# Fitting a minibinder to DNA recombination-mediator protein A

A lone arginine stood at the rim of a largely hydrophobic site on DNA recombination-mediator protein A. The rest of the site combined helices rich in leucine and methionine with the exposed edge of a β-sheet.

Target sequence: MSQSIDLINNIDTLAQELATIQQTGSKRIAMLGSRHVPITHQNLIEMMTYALVLAGNRIITSGATGINSAAIKGAMRADPNALTVILPQSLERQPLESRQQLEQVMHLVENPSNDGLSLAEASYLCNKEIISRCQQLICFAYHDSRTLLQTCRDAEEQRKVVTLFYFD

Starting minibinder: KYYYSSEEFLEFMLQIVEPIMEVLDPEDLSEANQKFKEEFGDELEEMREYLIEELGEFDAEFEKRR

Here is the predicted structure of the unmutated complex.
Amino acid sequence: MSQSIDLINNIDTLAQELATIQQTGSKRIAMLGSRHVPITHQNLIEMMTYALVLAGNRIITSGATGINSAAIKGAMRADPNALTVILPQSLERQPLESRQQLEQVMHLVENPSNDGLSLAEASYLCNKEIISRCQQLICFAYHDSRTLLQTCRDAEEQRKVVTLFYFD
Amino acid sequence: KYYYSSEEFLEFMLQIVEPIMEVLDPEDLSEANQKFKEEFGDELEEMREYLIEELGEFDAEFEKRR
Repeated sequence: MSQSIDLINNIDTLAQELATIQQTGSKRIAMLGSRHVPITHQNLIEMMTYALVLAGNRIITSGATGINSAAIKGAMRADPNALTVILPQSLERQPLESRQQLEQVMHLVENPSNDGLSLAEASYLCNKEIISRCQQLICFAYHDSRTLLQTCRDAEEQRKVVTLFYFD
Repeated sequence: KYYYSSEEFLEFMLQIVEPIMEVLDPEDLSEANQKFKEEFGDELEEMREYLIEELGEFDAEFEKRR
């Protein structure tokens, strides 16, 4: 009985959650994840993000490499106006490779008042700001990441819908 | 709230990609899926092959442990 574009797989909860996201549209979705991610997985995240934006959703992410960068690429290919990127510090504090991509983002939010903090502290505060603006968080964690896992817990405490993908 | 493995993510992506590529008549695709196919056309073929290969390796590794 599988004939719908609305894909149902053997993992009922995952399929239902992601199909609901794709069908409803007009949600604010935070996309966060690890920096060290295989290129092929980054391409998959780009495709997923493109599809989410095409369905009418808005994407909120940060400016790190890896997952965040892939989400930026996907959202930009679909609709740059649907993407907001919030940086933990000023744009000048970002690595050169990230800066070139970030300079093209239509809705970029910098946090220069946090330039004096460690990147870890600034990133944690930034993630809290990102999840405060979203209805849903999709997180891709490669290896153990205490900051990402804490951000997922914070989002759950704020009653956001949280989807976490673990990658070894 | 929802925890998923890498295999589950890859399976989900294959289930999105494969039907789009297998449709014979483009008019049978929704407008959104037509745009997706047009945007990622060549990349979809490469991704489909990658996904099938990776999921096959998960299955083969499971078989070896039996």

The binder's opening strand paired with the target's edge strand at V162, L164 and Y166. Its three helices covered the neighbouring surface, from target H41 across L44 and M47 to that arginine, R77. All structures and binding outcomes described here were computed, not measured. Each round applied replacements to the best sequence so far, called the working design.

## Round 1: F12K and L44E

Binder F12, in the first helix, rested on target L14 and L18, while binder L44, in the third, grazed target M47. Computed binding went down sharply with F12K and L44E, and no reliable complex emerged. A lysine among leucines was probably costly, although the glutamate may have contributed.

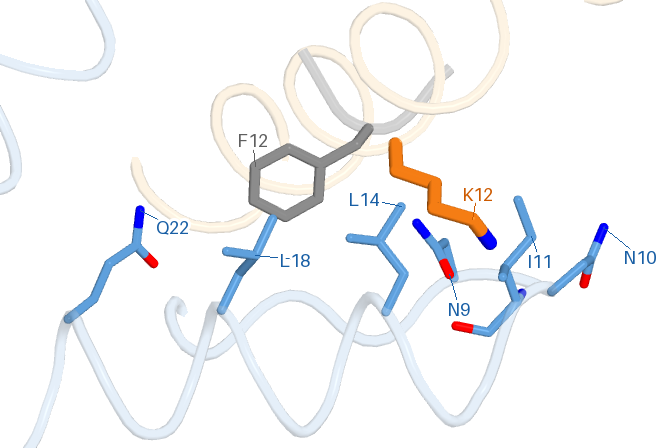
F12K is laid onto the earlier pose near target L14 and L18, with the old side chain gray, the new one orange and target residues blue. Each close-up shows one of several predicted models, with close polar atoms joined by dashes; only those that persist from model to model count as bonds in the text.

## Round 2: K1I, F36Q and F40W

Binder K1 brushed target E156 and V162. In the second helix, F36 and F40 shared target M47 and Y50, and also reached A51 and R77 respectively. The variant carrying K1I, F36Q and F40W was inferior by the score. I1 packed against the target and W40 added target E46, but Q36 left its hydrophobic patch for R77, a loss that may have outweighed the gains.

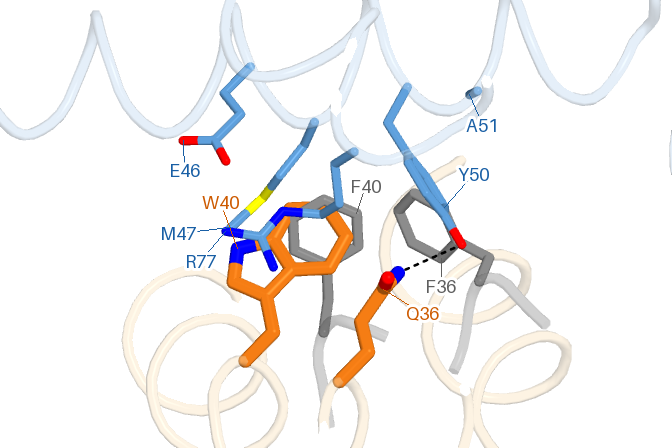
F40W and F36Q appear with target E46, M47, Y50, A51 and R77.

## Round 3: L10R, M47L and Y50A

Binder L10 lay loosely by target H41 and L44. In the third helix, binder M47 covered target N43, L44 and M47, and binder Y50 hydrogen-bonded to target T40 and H41. L10R, M47L and Y50A were expected to make a far weaker binder, which could not be placed with confidence. Losing the tyrosine and bringing charge near target L44 were both plausible causes.

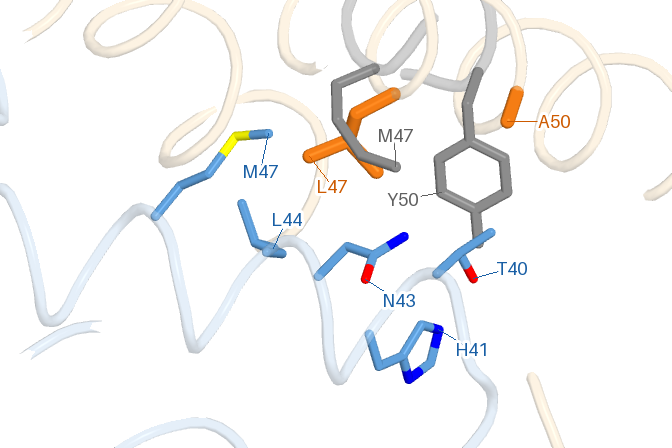
M47L and Y50A are shown beside target T40, H41, N43, L44 and M47.

## Round 4: S6K, L10K and I16E

Along the binder's first helix, S6 met target F167 and the backbone of Y166, L10 skimmed H41 and L44, and I16 touched L7. With S6K, L10K and I16E, computed binding fell steeply. The pose became uncertain, perhaps because three new charges faced a mostly nonpolar surface.

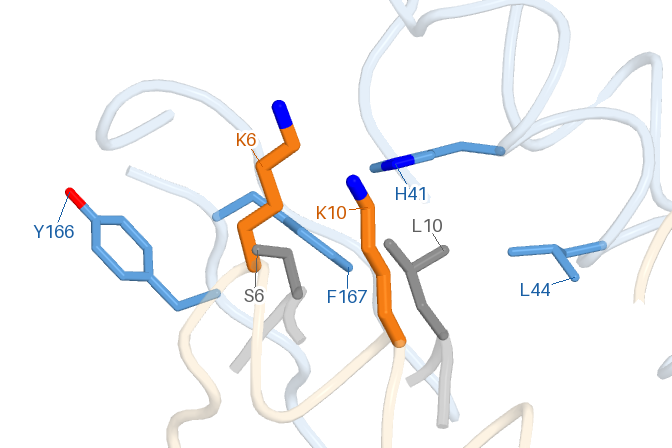
S6K and L10K are drawn with target H41, L44, Y166 and F167.

## Round 5: Y4K, Y50L and L51K

Binder Y4 paired its backbone with target L164 and Y166 and laid its ring against L14, T163 and F165. Binder Y50 engaged target T40 and H41, and L51 leaned on target L44. Y4K, Y50L and L51K proved far inferior by the score, leaving no dependable pose. The replacements may have loosened the strand and the third helix at once.

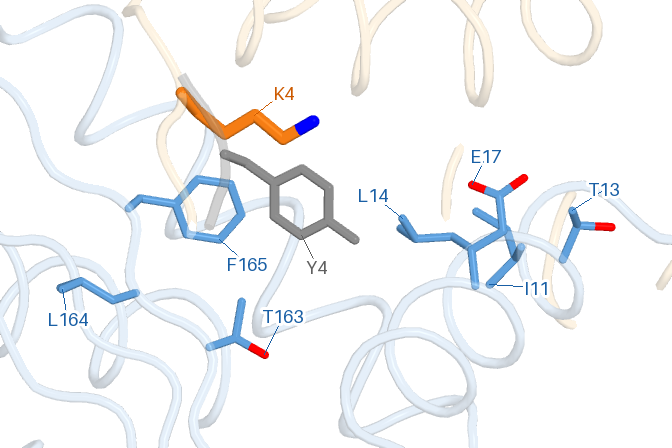
Y4K appears among target L14, T163, L164 and F165.

## Round 6: S5A, F9R and F12W

Binder F9 occupied a hollow lined by target L44, I45, F140, F165 and F167. Binder S5 only skirted the edge strand, and F12 lay on target L14 and L18. S5A, F9R and F12W sent computed binding far down, and no arrangement was predicted with confidence. Arginine was the likeliest cause, since such a hollow offers little to replace the water around a charge.

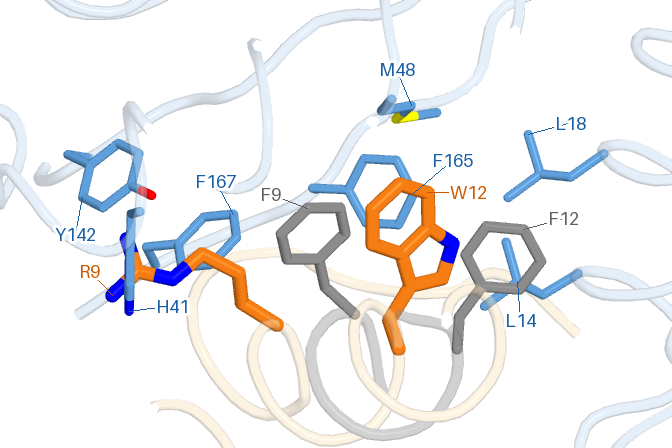
F9R and F12W are laid onto the earlier pose beside target L14, L18, F165 and F167.

## Round 7: Y3E and E43K

Binder Y3 made glancing contact with target L164, and E43, in the third helix, formed a salt bridge with target R77. After Y3E and E43K, a much weaker binder was expected, with no trustworthy pose. Lysine could have repelled the arginine, and glutamate, which favors strands less than tyrosine does, could have unsettled the pairing.

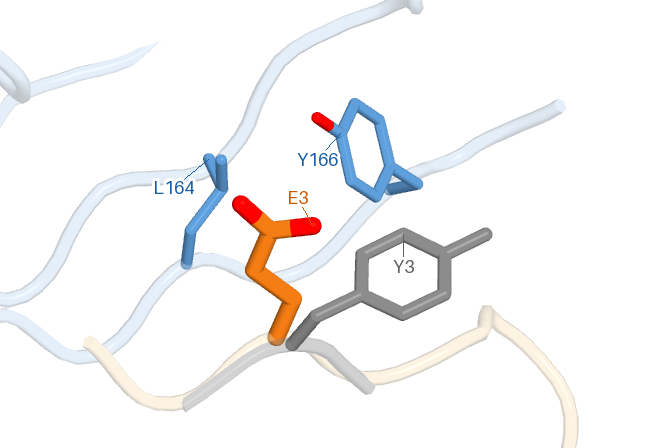
Y3E is shown with target L164 and Y166.

## Round 8: K35R and F36L

In the binder's second helix, K35 lay against target L54, and F36 against target M47, Y50 and A51. Computed binding went up with K35R and F36L, and both entered the working design.

The new residues kept the same partners. Elsewhere, binder Y50 gained target L44 and F9 lost target I45. Leucine may have fitted the patch more easily, but the contacts did not explain the gain or assign it to either replacement.

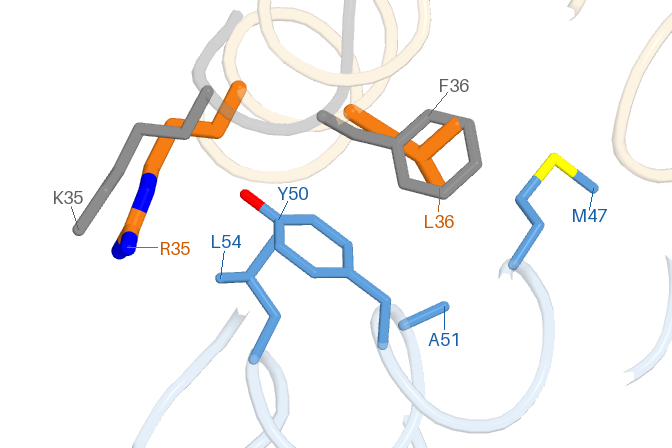
F36L and K35R appear against target M47, Y50, A51 and L54.

## Round 9: Y2F, E39N and M47A

Binder Y2 paired with the backbone of target V162 and L164, E39 formed a salt bridge with target R77, and binder M47 spanned target N43, L44 and M47. The combination of Y2F, E39N and M47A was far inferior by the score.

F2 preserved the pairing. N39 gained a hydrogen bond to target Y50 but lacked the salt bridge, and A47 reached only target M47. The missing charge and reduced packing probably mattered most.

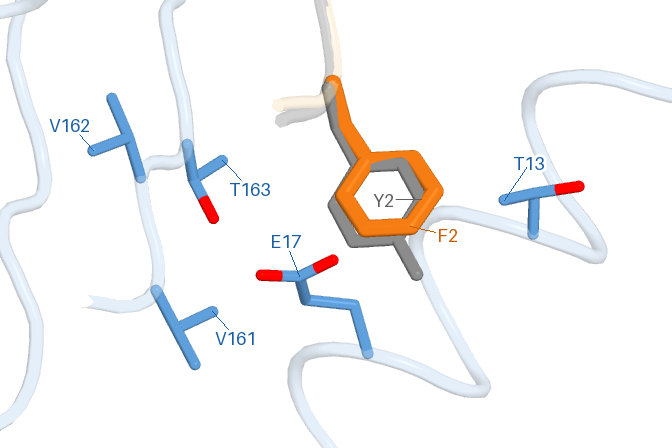
Y2F is drawn with target T13, E17 and V162.

## Round 10: F9W and L44E

Binder F9 sat among target L44, F140, F165 and F167, while binder L44 scarcely reached target M47. F9W and L44E lowered computed binding greatly, and the binder's placement became unreliable. Tryptophan may have been too large for the hollow. However, L44E also featured in round 1 and could have harmed the binder's own fold both times.

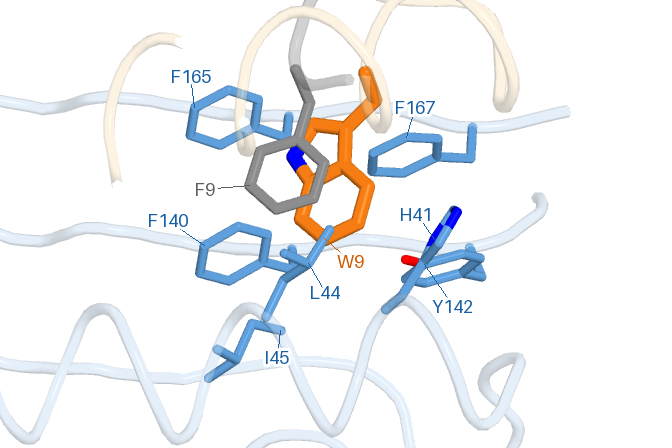
F9W appears among target L44, F140, F165 and F167.

## Round 11: Y4E, S6R and F12Y

Binder Y4 and S6 lined the target's edge strand from T163 to F167, and F12 touched target L14, A15 and L18. The Y4E, S6R and F12Y variant was expected to be a far weaker binder.

E4 lost the backbone bond to target L164 and packed only on F165. R6 lost the bond to target Y166, and Y12 kept only L14. Frayed strand pairing was a likely part of the cost.

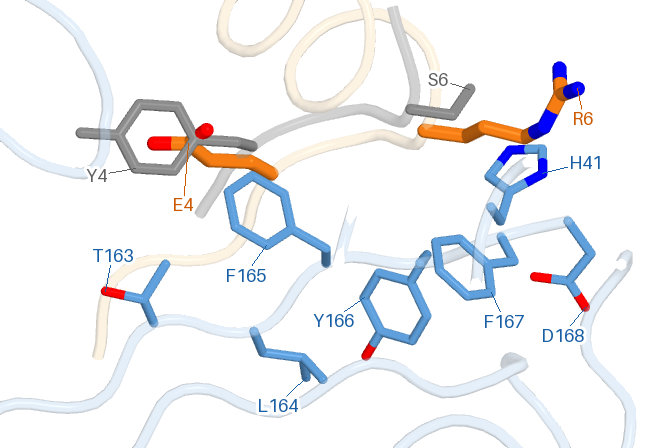
Y4E and S6R are shown along target T163 to D168, with H41.

## Round 12: E11A and M13R

In the first helix, binder E11 grazed target I11, and M13 nestled against target L44 and M48. Computed binding dropped heavily with E11A and M13R. No convincing complex was found, most plausibly because arginine put a charge where methionine had met hydrophobic side chains.

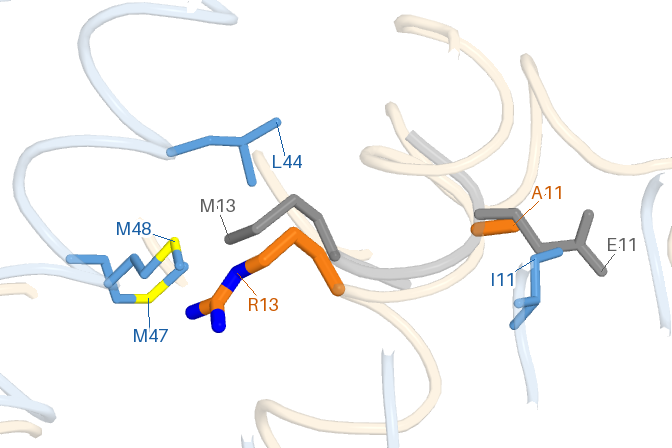
M13R and E11A appear with target I11, L44, M47 and M48.

## Round 13: K1N and M13F

The binder's terminal K1 lay against target E156, and M13 against target L44 and M48. By the score, K1N with M13F was far inferior.

F13 kept both partners and added target M47, but N1 left E156, and binder Y50 lost its hydrogen bond to target T40 and its contact with target L44. These losses may have counted for more than the added packing.

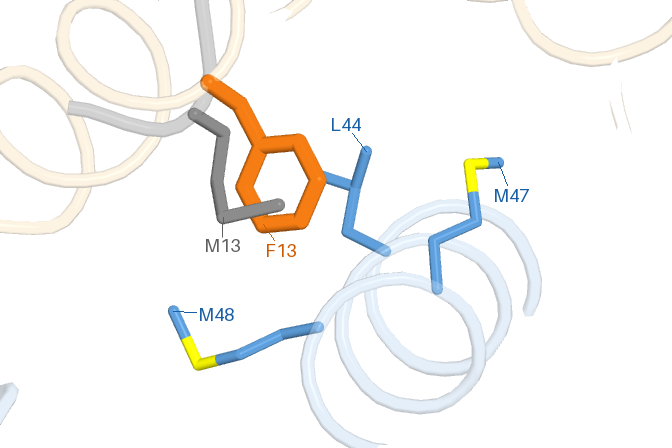
M13F is drawn beside target L44, M47 and M48.

## Round 14: L10Y, M13F and A32N

Binder L10 had only slight contact with target H41 and L44, as did A32, in the second helix, with target L54. M13 still rested on target L44 and M48. L10Y, M13F and A32N were together superior by the score, and all joined the working design.

Y10 packed against target H41 and hydrogen-bonded to it, F13 spread over target L44, I45, M47 and M48, and N32 bonded to the backbone of target L54. Turning marginal contacts into hydrogen bonds probably helped. M13F had also appeared in the far inferior variant of round 13, so its own contribution remained unresolved.

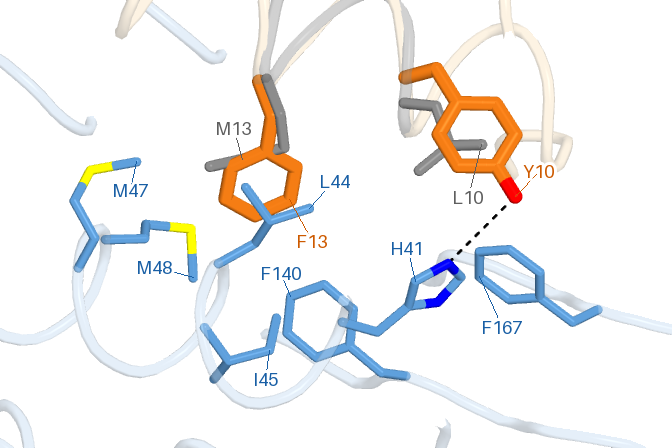
M13F and L10Y appear with target H41, L44, I45, M47 and M48.

## Round 15: Y2H and I16L

Binder Y2 touched target T13 and paired with V162 and L164, while I16 met target L18 and M47. Y2H and I16L left computed binding about level, and neither was retained. H2 gained a hydrogen bond to target E17 but lost the backbone bond to V162, and L16 added target Q22. The gains and losses may have balanced.

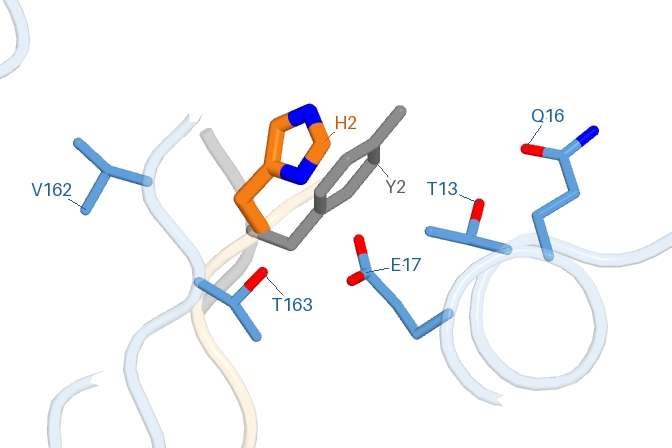
Y2H is shown near target T13, E17 and V162.

## Round 16: Y2H, N32K and E39A

Binder Y2 paired with the edge strand, N32 bonded to the backbone of target L54, and E39 engaged target Y50 and R77. A far weaker binder was expected from Y2H, N32K and E39A.

The pose shifted, and none of the new residues held a steady target contact. Since Y2H had been tolerated in round 15, losing the second helix's polar anchors was the likelier cause.

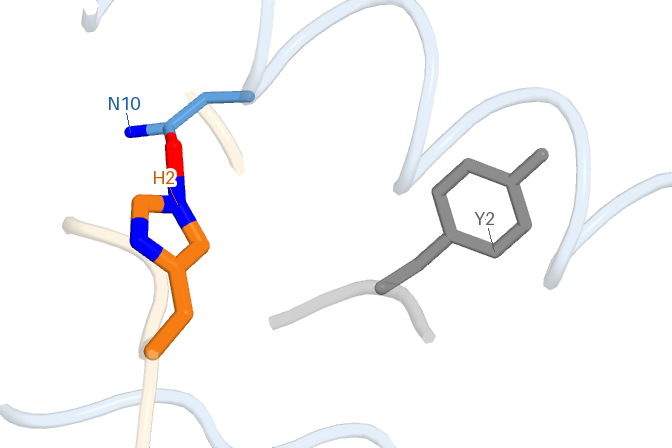
Y2H is drawn with target N10, with the old binder laid onto the new pose.

## Round 17: Y3W and Y4V

Binder Y3 rested on target L164. Y4 touched target T13, E17, T163 and F165 and made backbone bonds with L164 and Y166. Computed binding went far down with Y3W and Y4V.

W3 extended to target L149 and Y166, but V4 kept only F165 and lost the backbone bonds. Valine ordinarily suits strands, which suggested that the tyrosine ring had helped hold this one in place, though the bulky W3 could also have displaced it.

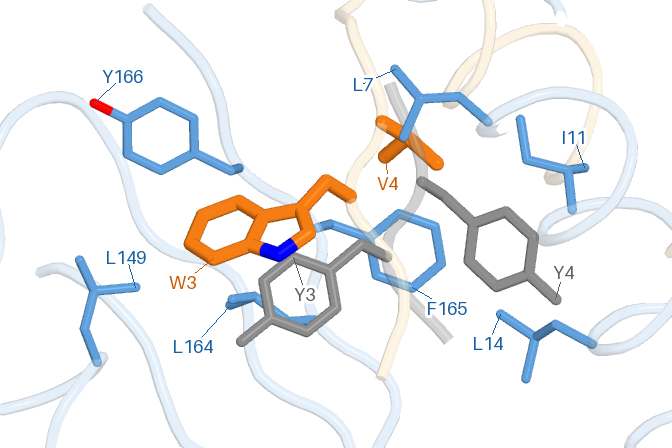
Y4V and Y3W appear with target L149, L164, F165 and Y166.

## Round 18: Y2H, I16L and P19G

Binder Y2 met target T13, V162 and L164, I16 met target L18 and M47, and P19, in the first helix, had no lasting target contact. Y2H, I16L and P19G were about equal to the working design by the score and were not kept.

H2 again bonded to target E17, and L16 added M48, while binder F13 and L36 lost target M47. Comparison with round 15 suggested that P19G mattered little.

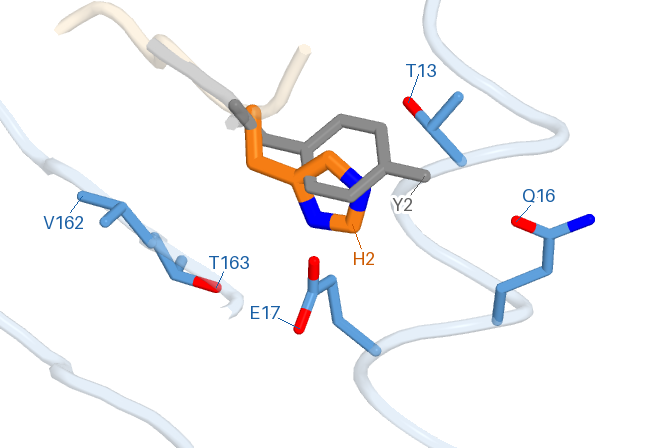
Y2H appears beside target T13, Q16, E17, V162 and T163.

## What the target asked of a binder

The best design came from round 14 and carried L10Y, M13F, A32N, K35R and F36L. It was far superior to the start by the score, and its interface was predicted with confidence.

Final sequence: KYYYSSEEFYEFFLQIVEPIMEVLDPEDLSENNQRLKEEFGDELEEMREYLIEELGEFDAEFEKRR

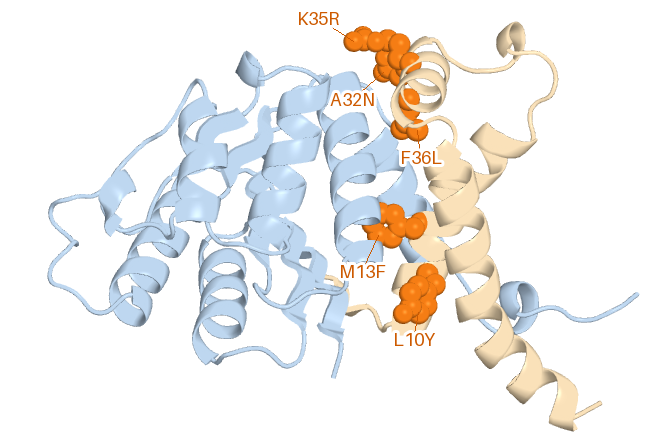
The whole final complex shows the target in pale blue, the binder in pale orange and the side chains that differ from the start as orange spheres.

Because replacements came in groups, preferences at single positions remained inferences. The predictions favored a binder strand paired with the target's sheet edge, with tyrosine at position 4 and a small serine at 6. Position 2 also accepted histidine.

At the centre, they favored hydrophobic binder side chains: F9 in the hollow by target F140, F165 and F167, F12 on target L14 and L18, and F13 over target L44 and M48. Isoleucine or leucine at 16, together with binder L36, F40, M47 and L51, completed the cover.

At the rim, they favored matched polar groups: binder Y10 and Y50 bonding to target H41, N32 to the backbone of target L54 with R35 packed alongside, and acidic E39 and E43 facing target R77. The predictions disfavored variants that put charge on the hydrophobic face, enlarged F9, removed the ring at position 4 or took an acidic partner away from R77.